The target was the beta subunit of a C-deglycosylation enzyme from Bacillota. Its binding site combined aromatic and aliphatic side chains with several basic ones, and the binder was a helical miniprotein of 75 residues.

Target sequence: MGLVNNQRAYDKHLLWQGGEGNIVVGDSVVGFRFPVRIPNFRGNYLSCIEEFSFALDGQALDPDKIELVLNGKRFRIGDLPQLFAEYWYVLDVGIIEVLHEGGLQGKHRIDATMKLRYGYSAYFGVCKVVTSKCSKEYEF

Starting binder: SEEEEDRAYDQVIEAMRRIDRLLGGGRDPQPAIDELIEAVRRSGSPAPRAVVEEFAEQVDDPRIRSVAEEVLAAL

A model of the two together, with the target as the first chain:
Amino acid sequence: MGLVNNQRAYDKHLLWQGGEGNIVVGDSVVGFRFPVRIPNFRGNYLSCIEEFSFALDGQALDPDKIELVLNGKRFRIGDLPQLFAEYWYVLDVGIIEVLHEGGLQGKHRIDATMKLRYGYSAYFGVCKVVTSKCSKEYEF
Amino acid sequence: SEEEEDRAYDQVIEAMRRIDRLLGGGRDPQPAIDELIEAVRRSGSPAPRAVVEEFAEQVDDPRIRSVAEEVLAAL
């Protein structure tokens, strides 16, 4: 079960470190990026992610402006339910890229929520949805 | 430091993955259990211990629960 307010020990690693910063295309700063990990000891297929949402300084980010970069591939957050063949291994670092004109400057807080469906075995016939939440401050 | 905590976390996760794969394949997990104990001891931090405690809770599997109990008893 969760610890303080149902938070799991894995959950603080949903937001990782390394590779965060602004995204520059030509002369324009078009957004920002930050690293994410599966907060579990088992990986999963992307289609098993039932929610993957983010807030910047308390403001919910528009999922239509968010992509996941994983193992050299780009996925829209809205497309995850269709990605039943794309596996996210627990040691692989994903990068969330957010379209955000002008990018960010200085310290900002990111809040992340991931709901991840796991099927444990056929003889249980039950899927468990694990909710993980994490907040982390990054320097952009 | 945060980098040391991240390394310790990765070492613990890798050992747990190895235990999970060995158990799933009907193989002896003891070498990976020994690696997990060492990784937790080397970390010097309470966070890896909490990850091991949740290892049994996350999966309703008595073999995994037994492993988690063995690791925690060795700490």

The binder's first helix lay along target Trp16, Phe41, Val90 and Leu91, while its third faced target Arg8, Ala9 and Tyr10. Nothing was measured in the laboratory: all structures and effects on binding were computed. Each variant was compared with the baseline, the best design up to that point.

## Variant 1: positions 14, 47 and 50

Glu14 to Asp shortened a first-helix side chain resting on target Leu91. In the third helix, Ala47 to Ile and Ala50 to Gln enlarged residues that grazed target Lys12 and Ala9, respectively. The combination was predicted to destabilize the complex severely. No reliable binding geometry emerged, and no single mutation could be blamed.

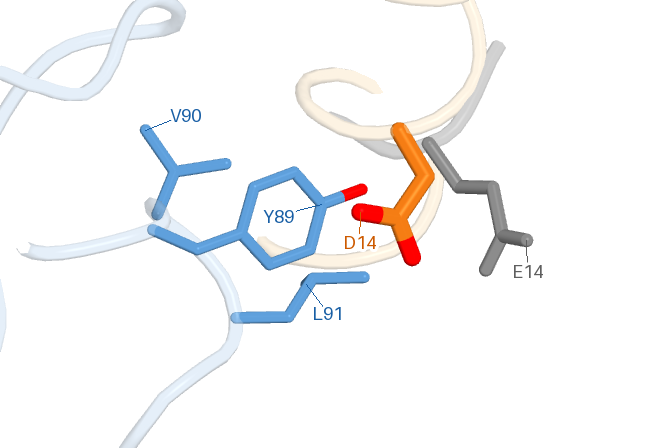
Glu14 to Asp near target Val90 and Leu91, with the old side chain gray, the new one orange and target residues blue. Only one of the repeated predictions is pictured each time, with dashes for its possible hydrogen bonds; the text counts only contacts that most of the models share.

## Variant 2: positions 58, 59 and 63

Gln58 to Asp and Val59 to Ala altered a binder loop, where the glutamine brushed target Tyr10, Asn40 and their neighbors and the valine leaned on target Phe41. Arg63 to Val changed a fourth-helix residue without lasting target contact. Together they were expected to hurt greatly. The binder's placement became uncertain, possibly because alanine covered less of the aromatic ring.

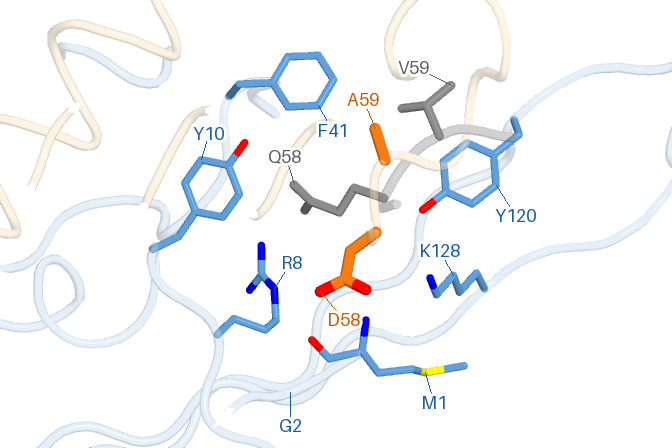
Gln58 to Asp and Val59 to Ala, with target Arg8, Tyr10 and Phe41.

## Variant 3: positions 10, 20 and 60

This variant combined Asp10 to Trp, Asp20 to Gln and Asp60 to Val. Asp10 had paired with target Arg37 and touched Trp16 and Leu91, Asp20 had paired with target Arg42, and loop residue Asp60 had skimmed target Phe124. Strong destabilization was predicted, with no dependable docking. Removing acids that complemented the target's arginines was a plausible cause.

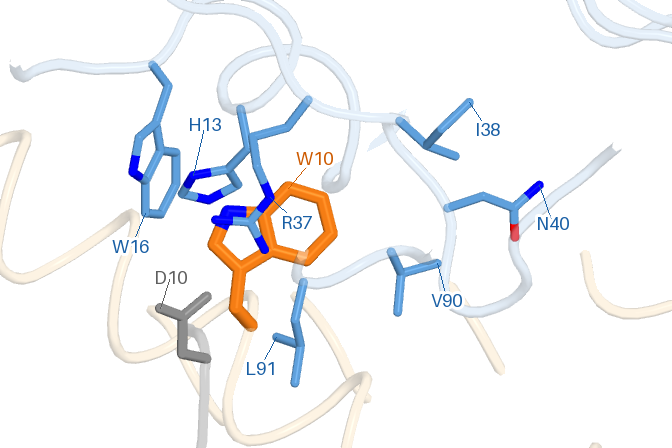
Asp10 to Trp among target Trp16, Arg37 and Leu91.

## Variant 4: position 17

Arg17 to Phe replaced a first-helix residue that donated a hydrogen bond to the backbone of target Phe41 and lay against target Val90 and the like-charged Arg42. This mutation alone was expected to hurt badly. No trustworthy complex was obtained, suggesting that arginine's reach and hydrogen bond outweighed any charge repulsion.

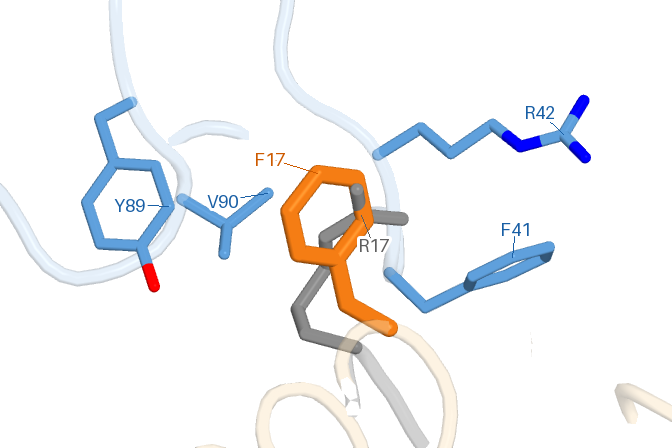
Arg17 to Phe beside target Phe41, Arg42 and Val90.

## Variant 5: positions 6, 50 and 59

Asp6 to Phe removed a first-helix acid that touched target Trp16 and hydrogen-bonded to Gln17. It came with Ala50 to Leu, at the edge of target Ala9, and Val59 to Asp, against target Phe41. The set was predicted to be heavily destabilizing. The binder found no convincing position; a lost hydrogen bond, added bulk or a charge against the ring could each have contributed.

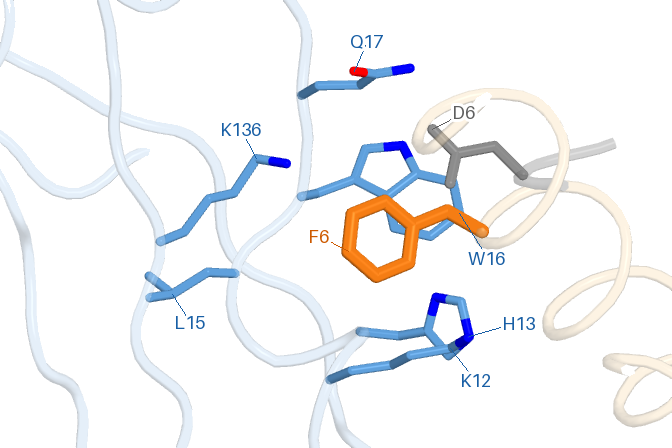
Asp6 to Phe near target His13, Trp16 and Gln17.

## Variant 6: positions 3, 14 and 58

Glu3 to Gln and Glu14 to Gln neutralized first-helix residues that grazed target Gln17 and rested on target Leu91, respectively. Gln58 to Gly removed the loop side chain near target Tyr10 and Asn40. These mutations were expected to hurt substantially. The binding mode was left unresolved, and the modest original contacts offered no clear explanation.

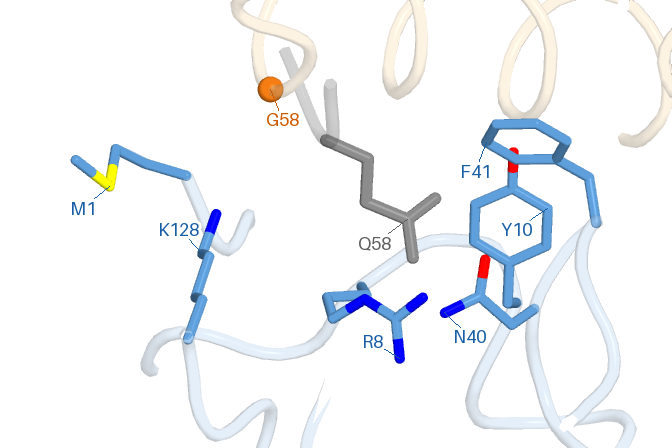
Gln58 to Gly, with target Tyr10, Asn40 and Phe41.

## Variant 7: position 13

Ile13 to Leu reshaped a first-helix side chain nestled against target Tyr10, Phe41 and Val90. It was predicted to stabilize the complex and became the baseline. Leucine kept Phe41 and Val90 but released Tyr10. Binder Glu54 gained that tyrosine and a salt bridge to target Arg8, while binder Asp10 and Met16 lost packing on target Trp16 and Phe41, respectively. Leucine, branching farther from the backbone, probably suited both the helix and this nonpolar patch better.

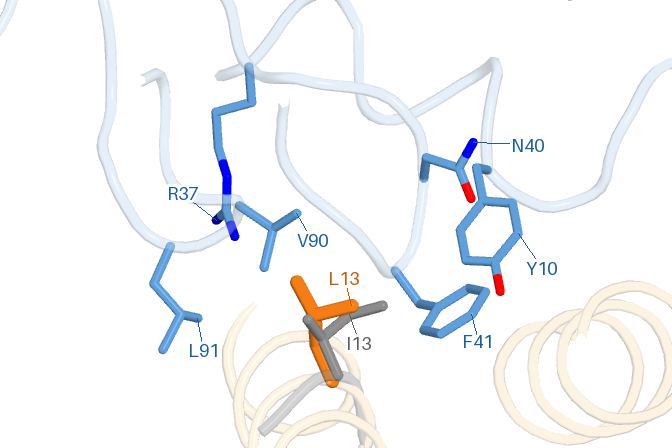
Ile13 to Leu among target Tyr10, Phe41 and Val90.

## Variant 8: position 50

Ala50 to Leu, this time alone, enlarged the third-helix residue that just reached target Ala9. A large destabilization was predicted, and no credible arrangement remained. The position apparently had little room for bulk, which might also have accounted for variants 1 and 5.

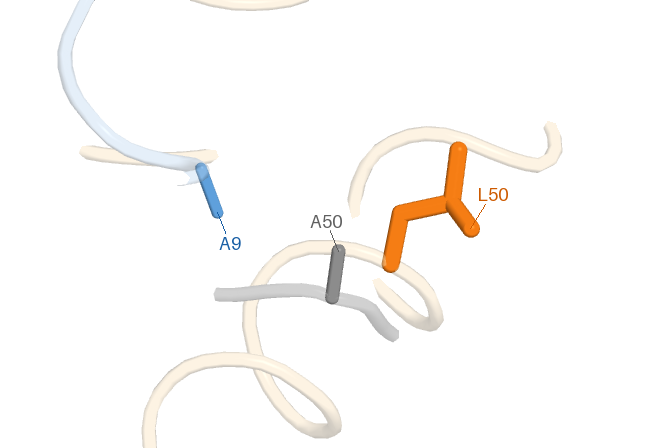
Ala50 to Leu opposite target Ala9.

## Variant 9: positions 9, 54 and 58

Tyr9 to Trp enlarged a first-helix ring set against target Tyr10, His13 and Trp16. Glu54 to Gln neutralized the partner of target Arg8. Gln58 to Tyr replaced a residue that now hydrogen-bonded to target Tyr10 and Asn40 and touched Phe41. The three were expected to hurt considerably. Docking became unreliable, perhaps through crowding, the lost charge or both.

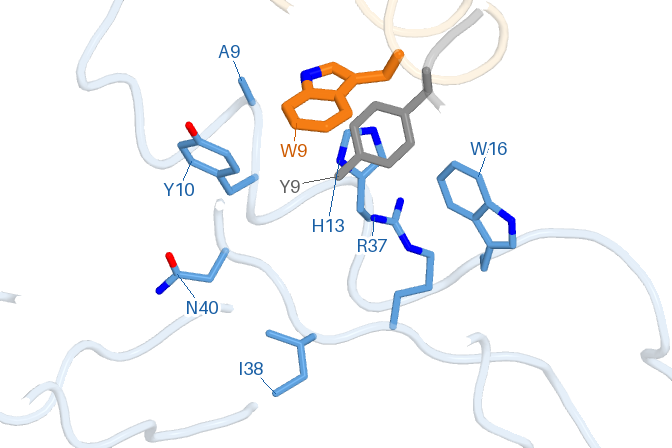
Tyr9 to Trp beside target Tyr10, His13 and Trp16.

## Variant 10: positions 6, 58 and 67

Asp6 to Asn neutralized the residue contacting target Trp16 and Gln17, and Gln58 to Asp shortened the one bonded to target Tyr10 and Asn40. Val67 to Met lay in the fourth helix, without steady target contact. This combination was expected to help, and all three mutations were carried forward.

Asn6 stayed on target Trp16 and Asp58 on target Phe41, but both lost their hydrogen bonds. Binder Asp10 regained target Trp16, while Glu54 lost its salt bridge. These contacts did not explain the gain, although they showed that Asp58, also present in variant 2, could be accommodated.

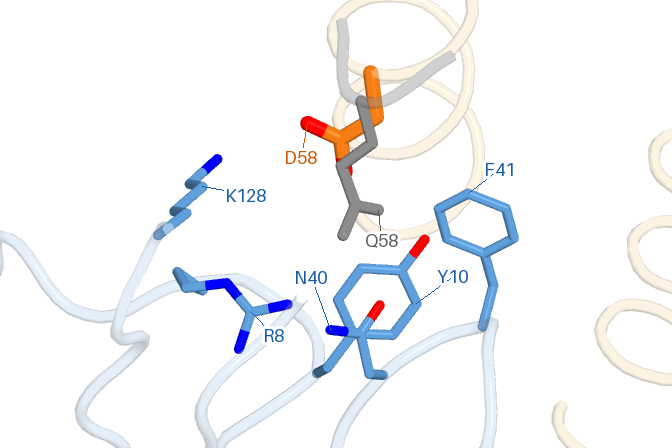
Gln58 to Asp near target Tyr10, Asn40 and Phe41.

## Variant 11: position 54

Glu54 to Tyr replaced a third-helix acid that lay along target Arg8, Ala9 and Tyr10 and hydrogen-bonded to the Ala9 backbone. The mutation was predicted to destabilize the complex sharply. Tyrosine touched target Ala9 and hydrogen-bonded to Lys12, but the binder shifted. Despite some new packing elsewhere, Arg17 lost its hydrogen bond and Val51 left target Ala9 and Tyr10. A bulky neutral ring seemed poorly matched to this basic region.

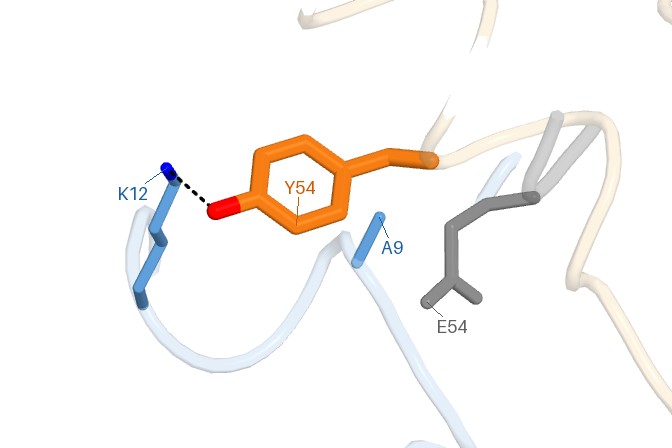
Glu54 to Tyr with target Ala9 and Lys12, the old binder overlaid on the new pose.

## Variant 12: positions 15, 37 and 69

Ala15 to Gly, Ile37 to Val and Glu69 to Arg fell in the first, second and fourth helices, and none of the original residues held a steady target contact. Stabilization was predicted, and the trio entered the baseline.

The new side chains also stayed off the target, but the binder repositioned. Its Met16 and Arg17 packed against target Phe41, and Glu54 formed a salt bridge with target Lys12. Both Val51 and Glu54 gave up packing on target Ala9, and Val51 also left target Tyr10. The benefit was presumably indirect, perhaps through altered helix packing.

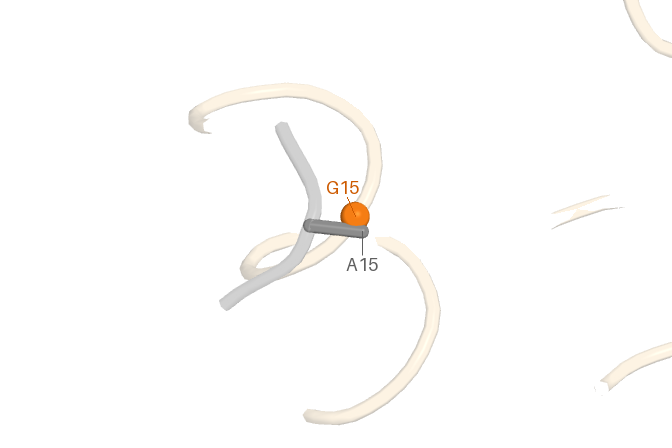
Ala15 to Gly, with no target residue close enough to be drawn.

## Variant 13: positions 17, 54 and 58

Arg17 to Val and Glu54 to Tyr replaced the partners of the target's Phe41 backbone and Lys12, respectively. Asp58 to Gln changed a residue now resting on target Ala9, with a hydrogen bond between their backbones. The variant was expected to hurt markedly. Val17 retained only packing on target Phe41, Tyr54 bonded to the target Ala9 backbone, and Gln58 made only glancing contact. Binder Asp60 also lost its salt bridge to target Arg8. The loss of polar anchors probably mattered.

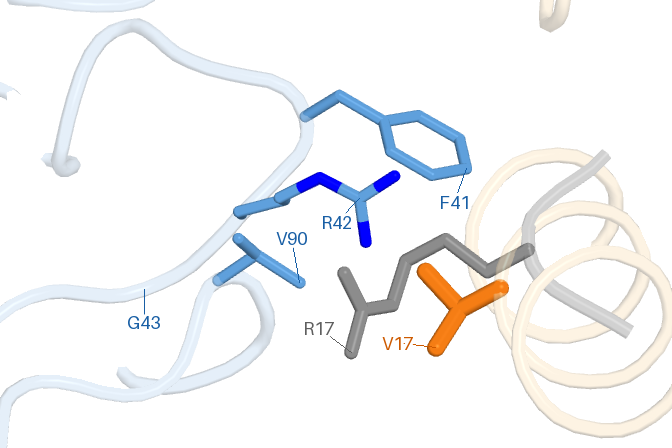
Arg17 to Val near target Phe41, Arg42 and Val90.

## Variant 14: positions 9, 54 and 64

Tyr9 to Thr removed the ring lying against target Tyr10, His13 and Trp16, and Glu54 to Trp removed the acid paired with target Lys12. Ile64 to Phe enlarged a fourth-helix residue touching target Phe41. The prediction was a major destabilization, with no well-defined complex. Lost aromatic packing, lost charge pairing and crowding were all possible causes.

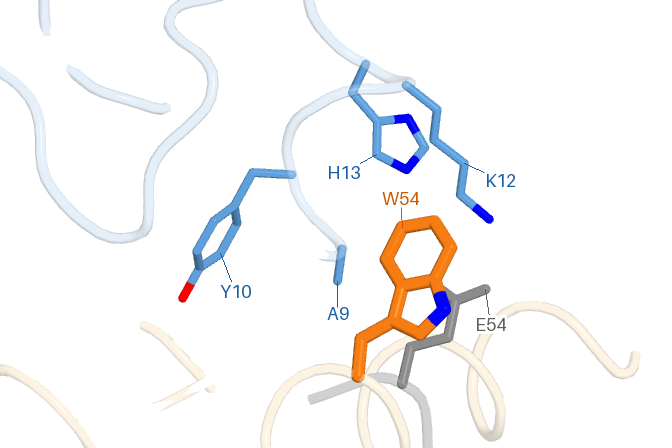
Glu54 to Trp beside target Ala9 and Lys12.

## Variant 15: positions 6, 13 and 17

Asn6 to Asp restored the acid beside target Trp16. Leu13 to Ala trimmed the side chain covering target Phe41, Val90 and Leu91, and Arg17 to Asp replaced the donor to the target Phe41 backbone. Together they were expected to hurt severely. No confident placement survived, plausibly because the hydrophobic center and its neighboring hydrogen bond were stripped at once.

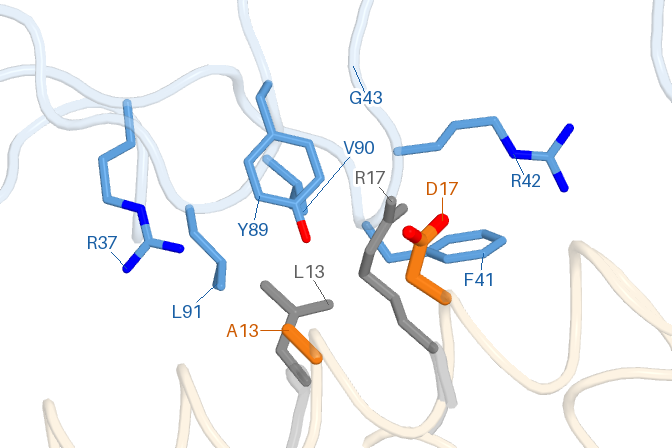
Arg17 to Asp and Leu13 to Ala, with target Phe41, Val90 and Leu91.

## Variant 16: position 54

Glu54 to Leu made the salt-bridge partner of target Lys12 nonpolar. It was predicted to destabilize the complex greatly. Leucine scarcely reached target Ala9 and Lys12. Binder Phe55 moved from target Phe41 to Ala9, Leu13 lost target Leu91, and Asp58 lost its backbone hydrogen bond. As with tyrosine, the result suggested that an acid helped seat the third helix.

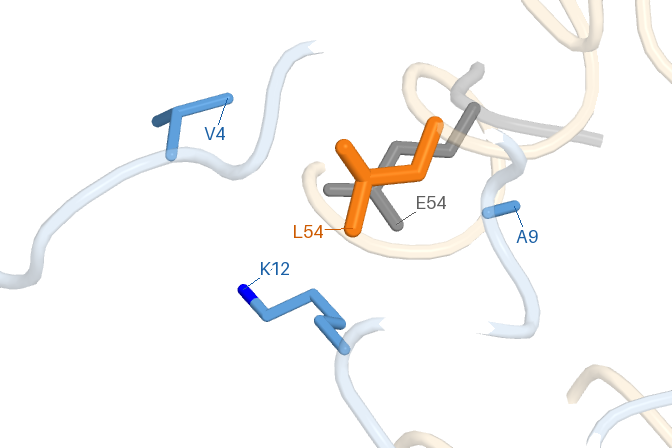
Glu54 to Leu near target Ala9 and Lys12.

## What the predictions favored

Variant 12 was the best design overall, with a confidently modelled interface and predicted binding far better than the start. It carried Asn6, Leu13, Gly15, Val37, Asp58, Met67 and Arg69.

Final binder: SEEEENRAYDQVLEGMRRIDRLLGGGRDPQPAIDELVEAVRRSGSPAPRAVVEEFAEDVDDPRIRSMAREVLAAL

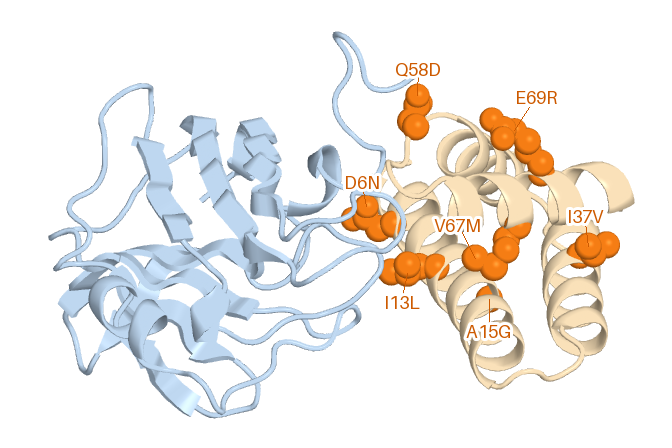
The final complex, with the target pale blue, the binder pale orange and side chains that differ from the start as orange spheres.

The predictions favored a nonpolar center, with binder Leu13 on target Phe41, Val90 and Leu91, and binder Met16, Phe55 and Ile64 also gathered around Phe41. Binder Tyr9 supplied a ring against target Tyr10, His13 and Trp16, although it was never changed alone. Position 17 favored a long hydrogen-bond donor, arginine, reaching the target Phe41 backbone.

Around this center, acids met the target's basic residues: binder Glu2 with Lys136, Asp10 with Arg37, Asp20 with Arg42, Glu54 with Lys12 and Asp60 with Arg8. Of these, only Glu54 was tested in isolation. The clearest things to avoid were leucine at position 50, phenylalanine at 17, and tyrosine or leucine at 54. Added hydrophobic bulk at those positions was predicted to hurt, whereas the gains came with mostly modest substitutions, some outside the interface.